# Swaps in a minibinder against a DH domain-containing protein

Target, a DH domain-containing protein from Euteleostomi: SLTHPVTPPPVVMALSGQLTYLERVVMEILDTERTYVSDLRMVVEEYLSTMIEQVCVRPELVCSLFGNIEDIYEFNSELLQDLELCDRDPVGVARCFVMKSQYFIIYTQYCTNYPNSVASLSECMKNQCLVQFLCERQEALQSSLPLGSYLLKPVQRILKYHLLLQEISKHFDPQQEGYQVVEEALCTMTGVAWYINDMKRKHEHAVRLQVYDITSCMEQL

Starting minibinder: MDLFERLKNMTREEKLALMERILDEMEELLDEDSDEEFDPDFDERMLSEYQTYFEAFLSLLGDDIENNLEKLRRVFDVQDRLEAAYARRRRQ

Computed backbone of the complex, before any changes:
């Protein structure tokens, strides 16, 4: 109504109010990539590196627990640098994924190893020294998630790229310049997702749905 | 009969229905979440159990990813909400 003053928005709010839907999707990709790289850096610097230096552990345990997460951190740091230069341009973002497509293969290695990582973390929780180390790191990081949650993030992230690029493709005018690049990025990341899922299926894994989950306990109330 | 054996015999459609029920229950729990005090045993168990389900859900949905996009978004949203709730409650 006319009696509700439209206060002049802060400069930040005014800029946000002018963003197109595609620009908002691009901003989501960028914001979440910044967080993801920050999480990867924290795992490498606060868990992996300190575990090697401060705790006498078998190298096999460290390798099994973390897999190739350092390679993922290095790659995604480079991807983030490229994405920062795109200035909310969905075609520029799509081009980043196309240009780096061959490097996403490192996620196959991580995802194939992930069941071993889960098993290794369970082993760590049986060792009082390792439990104390992990608890002290989490406490020092304050408001952080348990290590297991961070080790899941690359498995989660590789599929999120597919979802975000699908959202761009769905809302991109097929008549607009750059559409072919957007379609190529989506096709690339769809192929990556299928390849990783296919490789995981060829390996037996012990992941099971638990019948004694929270849902079962809740139903008994 | 062993409950794990019963799960092994489930059809794809039955597994999808179970996934939907688990997601419904998690969302209800998260919708009811309040400023209750952080409980390390309960809060960490919630994360750990959903992470077990998360991998199974991705495997289940990955067979037909293009037709399961909305379910996949829902699976990710629940994970994100659990993480946010954990971080918020721990900070208190």
């Amino acid at each position: 109504s006319l009696t509700h003053p439209v206060t002049p928005p802060p400069v930040v709010m005014a800029l946000s109010g002018q963003l197109t839907y595609l620009e908002r999707v691009v901003m989501e990709i960028l914001d979440t990539e910044r967080t993801y790289v920050s999480d990867l850096r924290m795992v490498v610097e606060e868990y992996l590196s300190t575990m090697i230096e401060q705790v006498c552990v078998r190298p096999e345990l460290v390798c099994s627990l973390f897999g190739n997460i350092e390679d993922i951190y290095e790659f995604n740091s480079e991807l983030l640098q490229d994405l920062e230069l795109c200035d909310r341009d969905p075609v520029g973002v799509a081009r980043c994924f196309v240009m780096k497509s061959q490097y996403f293969i490192i996620y196959t290695q991580y995802c194939t190893n992930y069941p071993n990582s889960v098993a290794s973390l369970s082993e760590c929780m049986k060792n009082q020294c390792l439990v104390q180390f992990l608890c002290e790191r989490q406490e020092a990081l304050q408001s952080s998630l348990p290590l297991g949650s961070y080790l899941l993030k690359p498995v989660q992230r590789i599929l999120k790229y597919h979802l975000l690029l699908q959202e761009i493709s769905k809302h991109f005018d097929p008549q607009q310049e750059g559409y072919q690049v957007v379609e190529e990025a989506l096709c690339t990341m769809t192929g990556v997702a299928w390849y990783i899922n296919d490789m995981k299926r060829k390996h037996e894994h012990a992941v099971r749905l638990q019948v004694y989950d929270i849902t079962s306990c809740m139903e008994q109330l | 009969m062993d409950l794990f054996e019963r799960l092994k015999n489930m059809t794809r459609e039955e597994k999808l229905a179970l996934m939907e029920r688990i997601l419904d229950e998690m969302e209800e729990l998260l919708d009811e979440d309040s400023d209750e005090e952080f409980d390390p045993d309960f809060d960490e168990r919630m994360l750990s159990e959903y992470q077990t389900y998360f991998e199974a859900f991705l495997s289940l949905l990955g067979d037909d990813i293009e037709n399961n996009l909305e379910k996949l978004r829902r699976v990710f949203d629940v994970q994100d909400r659990l993480e946010a709730a954990y971080a918020r409650r721990r900070r208190q």

All structures and binding outcomes here are computed, and none has been measured.

## Helix 4 and the target surface around L163

How does the binder fare with L to M at position 69 and L to A at position 72, both in helix 4?

Result: The variant ranks worse than the starting design, which remains the incumbent. M69 keeps the leucine's contacts with target L163 and Q166 and adds H162, but A72 no longer reaches L163. That lost nonpolar contact is a plausible cost, though the swaps are not tested separately.

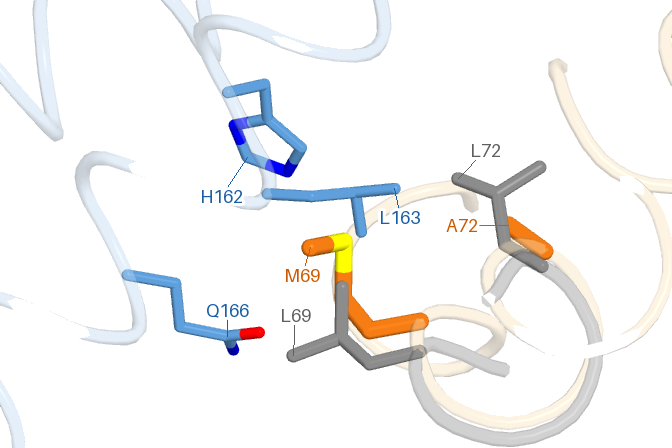
L to M at position 69 and L to A at position 72 near target H162, L163 and Q166, with old side chains gray, new ones orange and target residues blue. In every panel, a dashed line is a polar contact in that particular model; the description keeps to bonds found in a majority of the models.

What follows from I to Q at position 65 and D to T at position 80, also in helix 4?

Result: This is a poorer predicted binder than the incumbent. Position 65 leaves target H162 for W194, and neutral T80 gives up the aspartate's salt bridge to target K160. Binder L69 also loses target L163, so several losses could contribute.

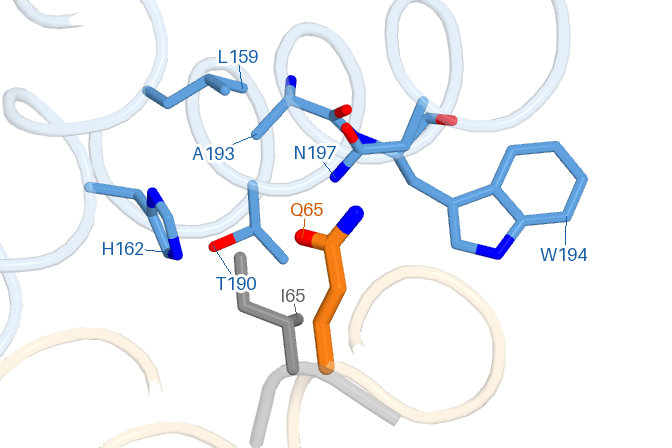
I to Q at position 65, with target H162, W194 and their neighbors.

## Helix 3 and the edges of the interface

What about A to L at position 56 in helix 3, with R to L at position 91 in helix 4?

Result: The variant ranks about level, and the incumbent stays. A56 rests against target L209 and R91 only grazes target S143, while neither leucine finds a steady partner. Added nonpolar bulk seems to offer little without a surface to cover.

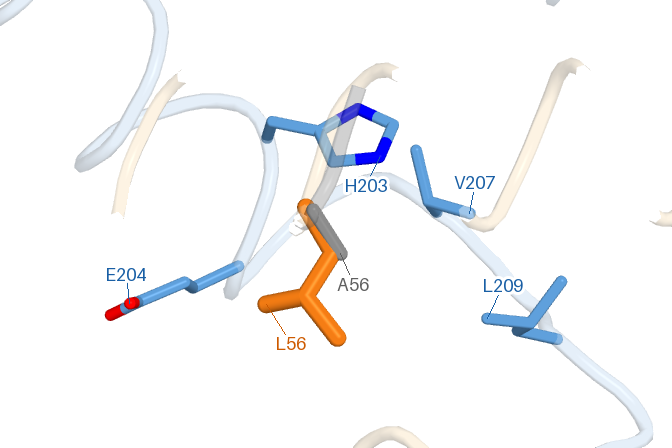
A to L at position 56, with target H203, E204, V207 and L209.

Where do D to L at position 63 in helix 3 and Y to K at position 86 in helix 4 leave the design?

Result: It is far inferior to the incumbent by the score. L63 cannot replace the aspartate's salt bridge with target R201. Y86 lies across the target loop of S144, L145 and P146, whereas K86 touches only S144, hydrogen bonding to its backbone. The binder shifts, and either lost interaction could be responsible.

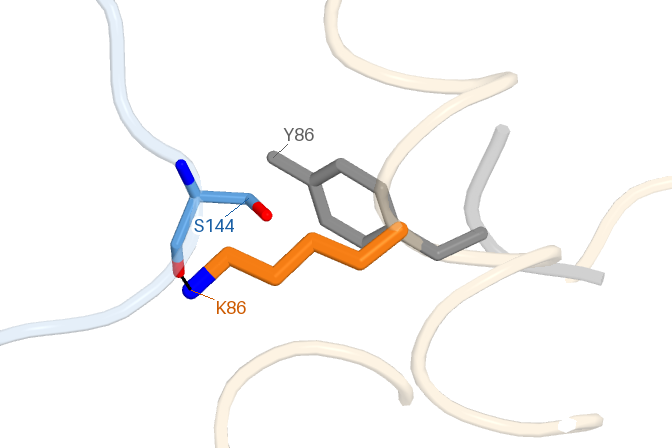
Y to K at position 86 beside target S144, with the old binder laid onto the new pose.

How does helix 3 respond to L to Y at position 47 and E to A at position 55?

Result: The variant is a better predicted binder and becomes the incumbent, carrying both swaps forward. Y47 keeps the contact with target P146 and extends to S149, with which it hydrogen bonds. A55 trades a salt bridge to target K200 for contact with target Y114. The pose shifts, bringing binder L58 against target V155 and Q156. Closer seating of helix 3 may explain the gain, but neither swap can claim it alone.

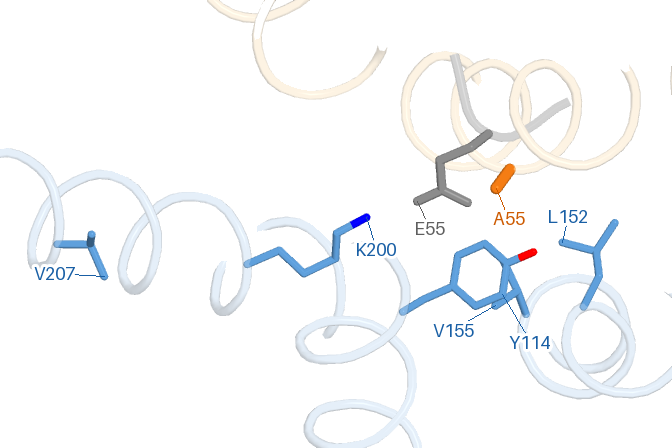
E to A at position 55, with target Y114, L152 and K200.

What comes of Y to F at position 47 and S to D at position 59 in the same helix?

Result: This variant is superior by the score, so the incumbent now carries F47, A55 and D59. F47 still covers target P146 and S149, suggesting that the tyrosine's hydroxyl is dispensable. S59 has a backbone hydrogen bond to target N197, while D59 instead pairs its negative charge with target K200. Binder G62 now supplies a backbone bond to N197. The new salt bridge is a plausible contributor.

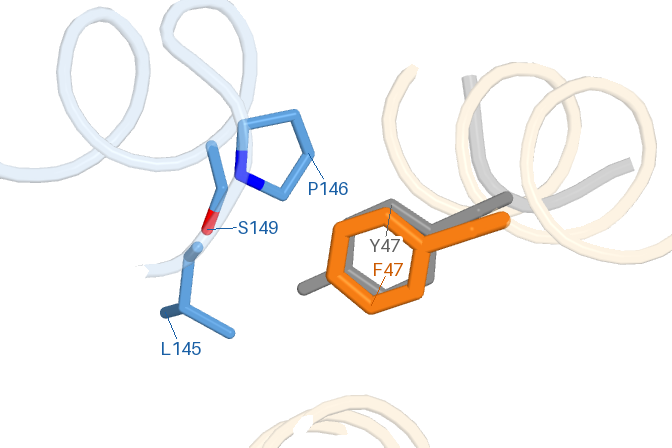
Y to F at position 47, with target L145, P146 and S149.

## The junction of helices 3 and 4, and helix 1

Does the ranking move with F to N at position 54 and G to A at position 62, both in helix 3?

Result: It is essentially unchanged, and neither swap is kept. N54 touches target L152 just as the phenylalanine does, so a ring appears optional here. A62 exchanges the glycine's backbone hydrogen bond with target N197 for packing against N197 and L159.

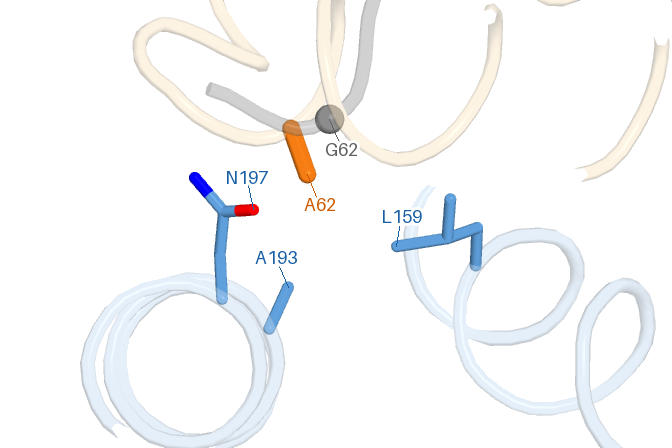
G to A at position 62, with target L159, A193 and N197.

What is the effect of Q to I at position 51 in helix 3 and I to P at position 65 in helix 4?

Result: The score is much the same, leaving the incumbent in place. Q51 only brushes target S149 and L152, while I51 sits against both and G148. P65 stays on target H162 and adds a backbone hydrogen bond to it. Binder G62 loses its bond to target N197, so gains and losses may cancel.

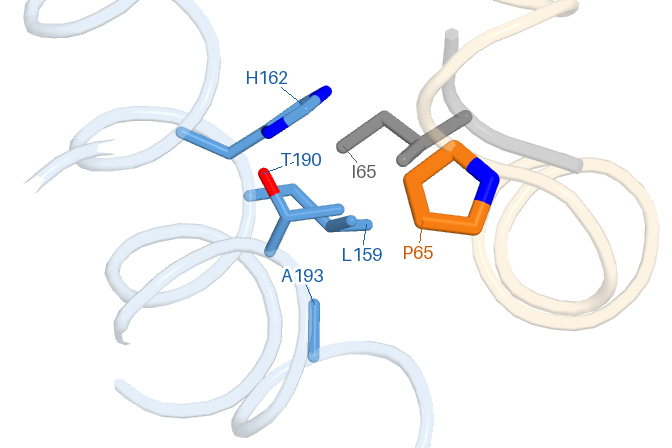
I to P at position 65, with target L159, H162, T190 and A193.

How do K to R at position 8 in helix 1 and D to N at position 80 in helix 4 compare?

Result: The variant roughly ties with the incumbent and is not adopted. K8 hardly reaches target R208, whereas R8 forms a salt bridge with target E204 but puts its positive charge near R208. N80 loses the bridge to target K160. Either that bridge matters little or the new one compensates.

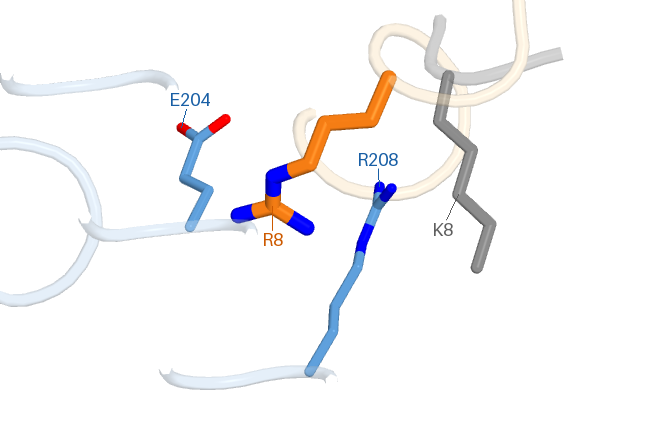
K to R at position 8, with target E204 and R208.

## Contacts along helices 3 and 4

What happens with A to F at position 55 in helix 3 and Y to V at position 86 in helix 4?

Result: The design ranks far worse than the incumbent. F55 fills out the alanine's now light contacts with target Y114 and L152 and adds H203. Short, branched V86 touches target S144 but abandons L145 and P146. Both variants lacking Y86 so far fall steeply, which points toward the tyrosine without clearing F55.

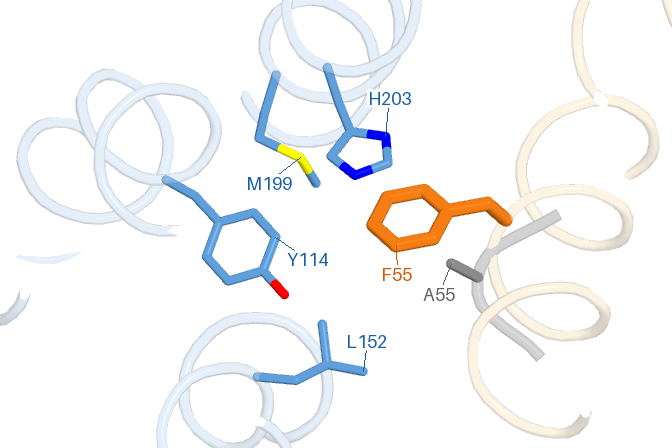
A to F at position 55 near target Y114, L152, M199 and H203, with the old binder laid onto the new pose.

How does helix 4 take R to F at position 73 and E to I at position 83?

Result: The variant is a much poorer predicted binder. In the incumbent, R73 lies on target L163 and pairs with E167, while E83 lies on target L145 and pairs with K153. Nonpolar replacements can form neither salt bridge, a likely reason for the drop. The variant cannot be placed reliably on the target, so its own contacts are unknown.

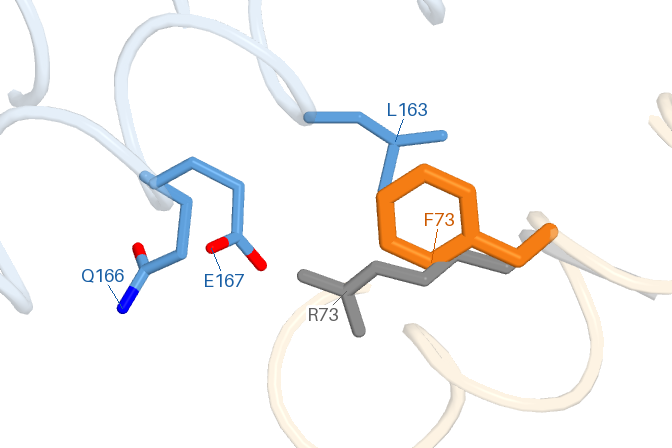
R to F at position 73 near target L163, Q166 and E167, with the variant laid onto the earlier design's pose.

What do D to W at position 59 in helix 3 and I to Y at position 65 in helix 4 bring?

Result: By the score, the variant is far inferior. W59 lies against target C111 and K200 but has no charge to pair with the lysine. Y65 leaves target H162 for L159, and the binder shifts. The lost bridge, the bulk of two aromatic side chains, or both may be the cause.

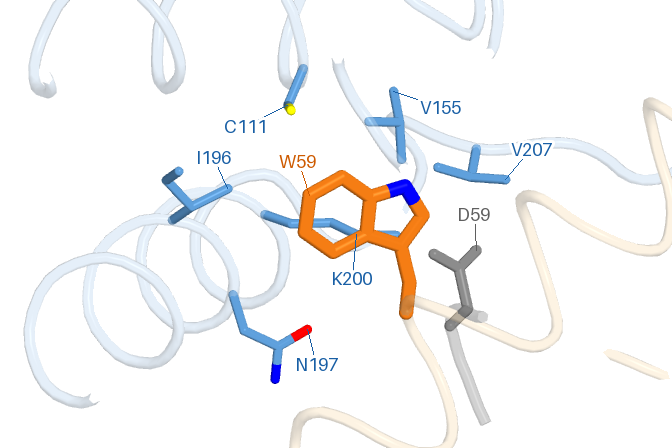
D to W at position 59, with target C111, N197 and K200.

Where does the design stand with K to W at position 8 in helix 1 and F to M at position 47 in helix 3?

Result: It ranks about even with the incumbent, which is retained. W8 spreads over target E204, H205 and R208, much more surface than the lysine reaches. M47 keeps target P146 but loses S149. A flexible nonpolar chain may suffice there, or W8 may offset a loss.

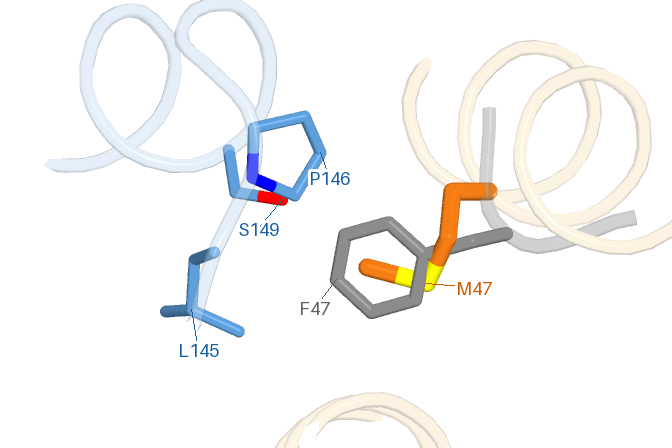
F to M at position 47, with target L145, P146 and S149.

## The nonpolar face of the binder

What is the outcome of L to V at position 72 and Y to L at position 86, both in helix 4?

Result: Predicted binding is much poorer than the incumbent's. L72 spans target L159 and L163, but the shorter V72 reaches only L163. L86 merely skims the target loop that the tyrosine covers. Being nonpolar seems insufficient at these positions without the right reach and shape.

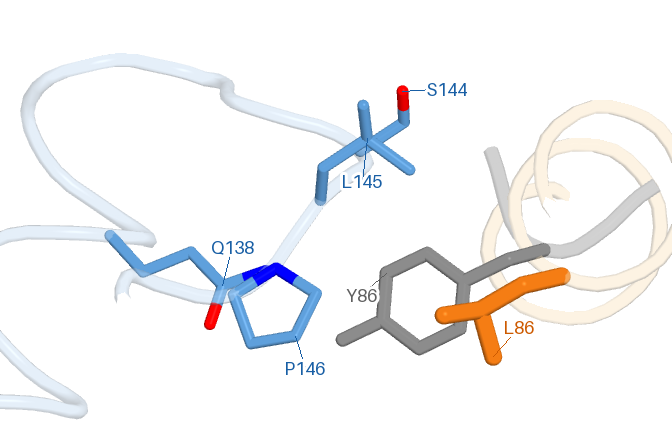
Y to L at position 86, with target Q138, S144, L145 and P146.

How do L to I at position 69 and L to N at position 72 play out in that helix?

Result: The variant ranks far below the incumbent. I69 preserves the contacts with target L163 and Q166. N72 loses target L159 and sets a polar amide against L163. Position 72 is the likelier culprit, since alanine and valine there also accompany declines, though each comes with another swap.

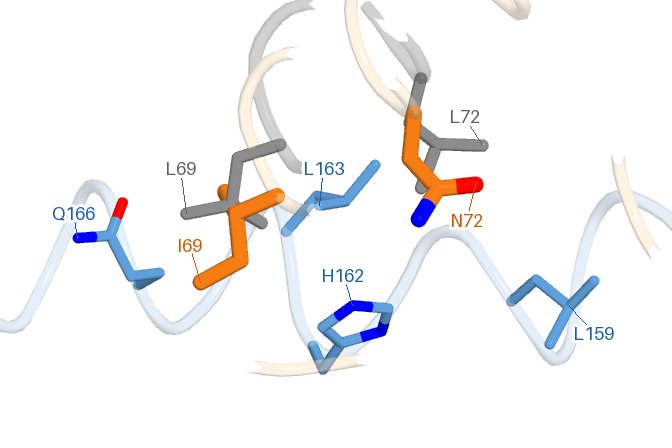
L to I at position 69 and L to N at position 72, with target L159, H162, L163 and Q166.

What results from F to V at position 47 in helix 3 and F to A at position 76 in helix 4?

Result: The variant is inferior by the score, and the incumbent holds. V47 has only a faint touch on target P146 and S149. F76 covers target Q156, L159, K160 and L163, while A76 loses K160 and scarcely meets the rest. Binder G62 and D63 also lose hydrogen bonds to target N197. The smaller side chains probably leave too much surface uncovered.

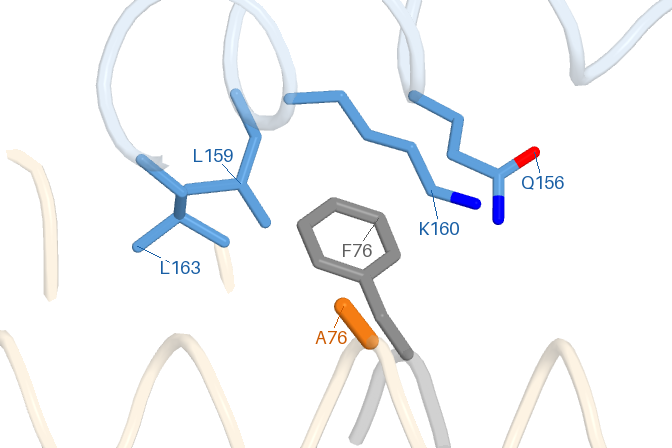
F to A at position 76, with target Q156, L159, K160 and L163.

## What the target wants from a binder

The best design overall carries L to F at position 47, E to A at position 55 and S to D at position 59. It ranks far better than the start, and its interface is predicted with confidence.

Its sequence: MDLFERLKNMTREEKLALMERILDEMEELLDEDSDEEFDPDFDERMFSEYQTYFAAFLDLLGDDIENNLEKLRRVFDVQDRLEAAYARRRRQ

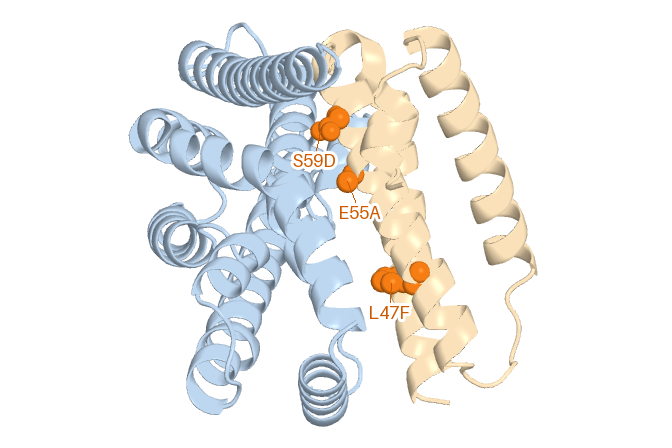
The whole final complex, with the target pale blue, the binder pale orange and side chains that differ from the start as orange spheres.

The predictions favor a nonpolar center, with binder L58, L69, L72 and F76 covering the target helix around L159 and L163. They also favor binder Y86 on target L145 and P146, and a sizable side chain such as F47 on P146. Binder I65 sits on target H162, where proline also seems tolerated, and position 55 is small in the best design.

Around this center, they favor complementary charges: binder D59 with target K200, D63 with R201, R73 with E167 and E83 with K153. Binder D80 pairs with target K160 but may be dispensable, and the bridge from binder R90 to target E139 is untested. Binder positions 8, 51, 54, 56, 62 and 91 appear more permissive.

Because every swap comes paired, these assignments are inferences. On that evidence, the predictions favor keeping Y86 and L72, avoiding small side chains at positions 47 and 76, and avoiding nonpolar replacements for the charges at positions 59, 63, 73 and 83.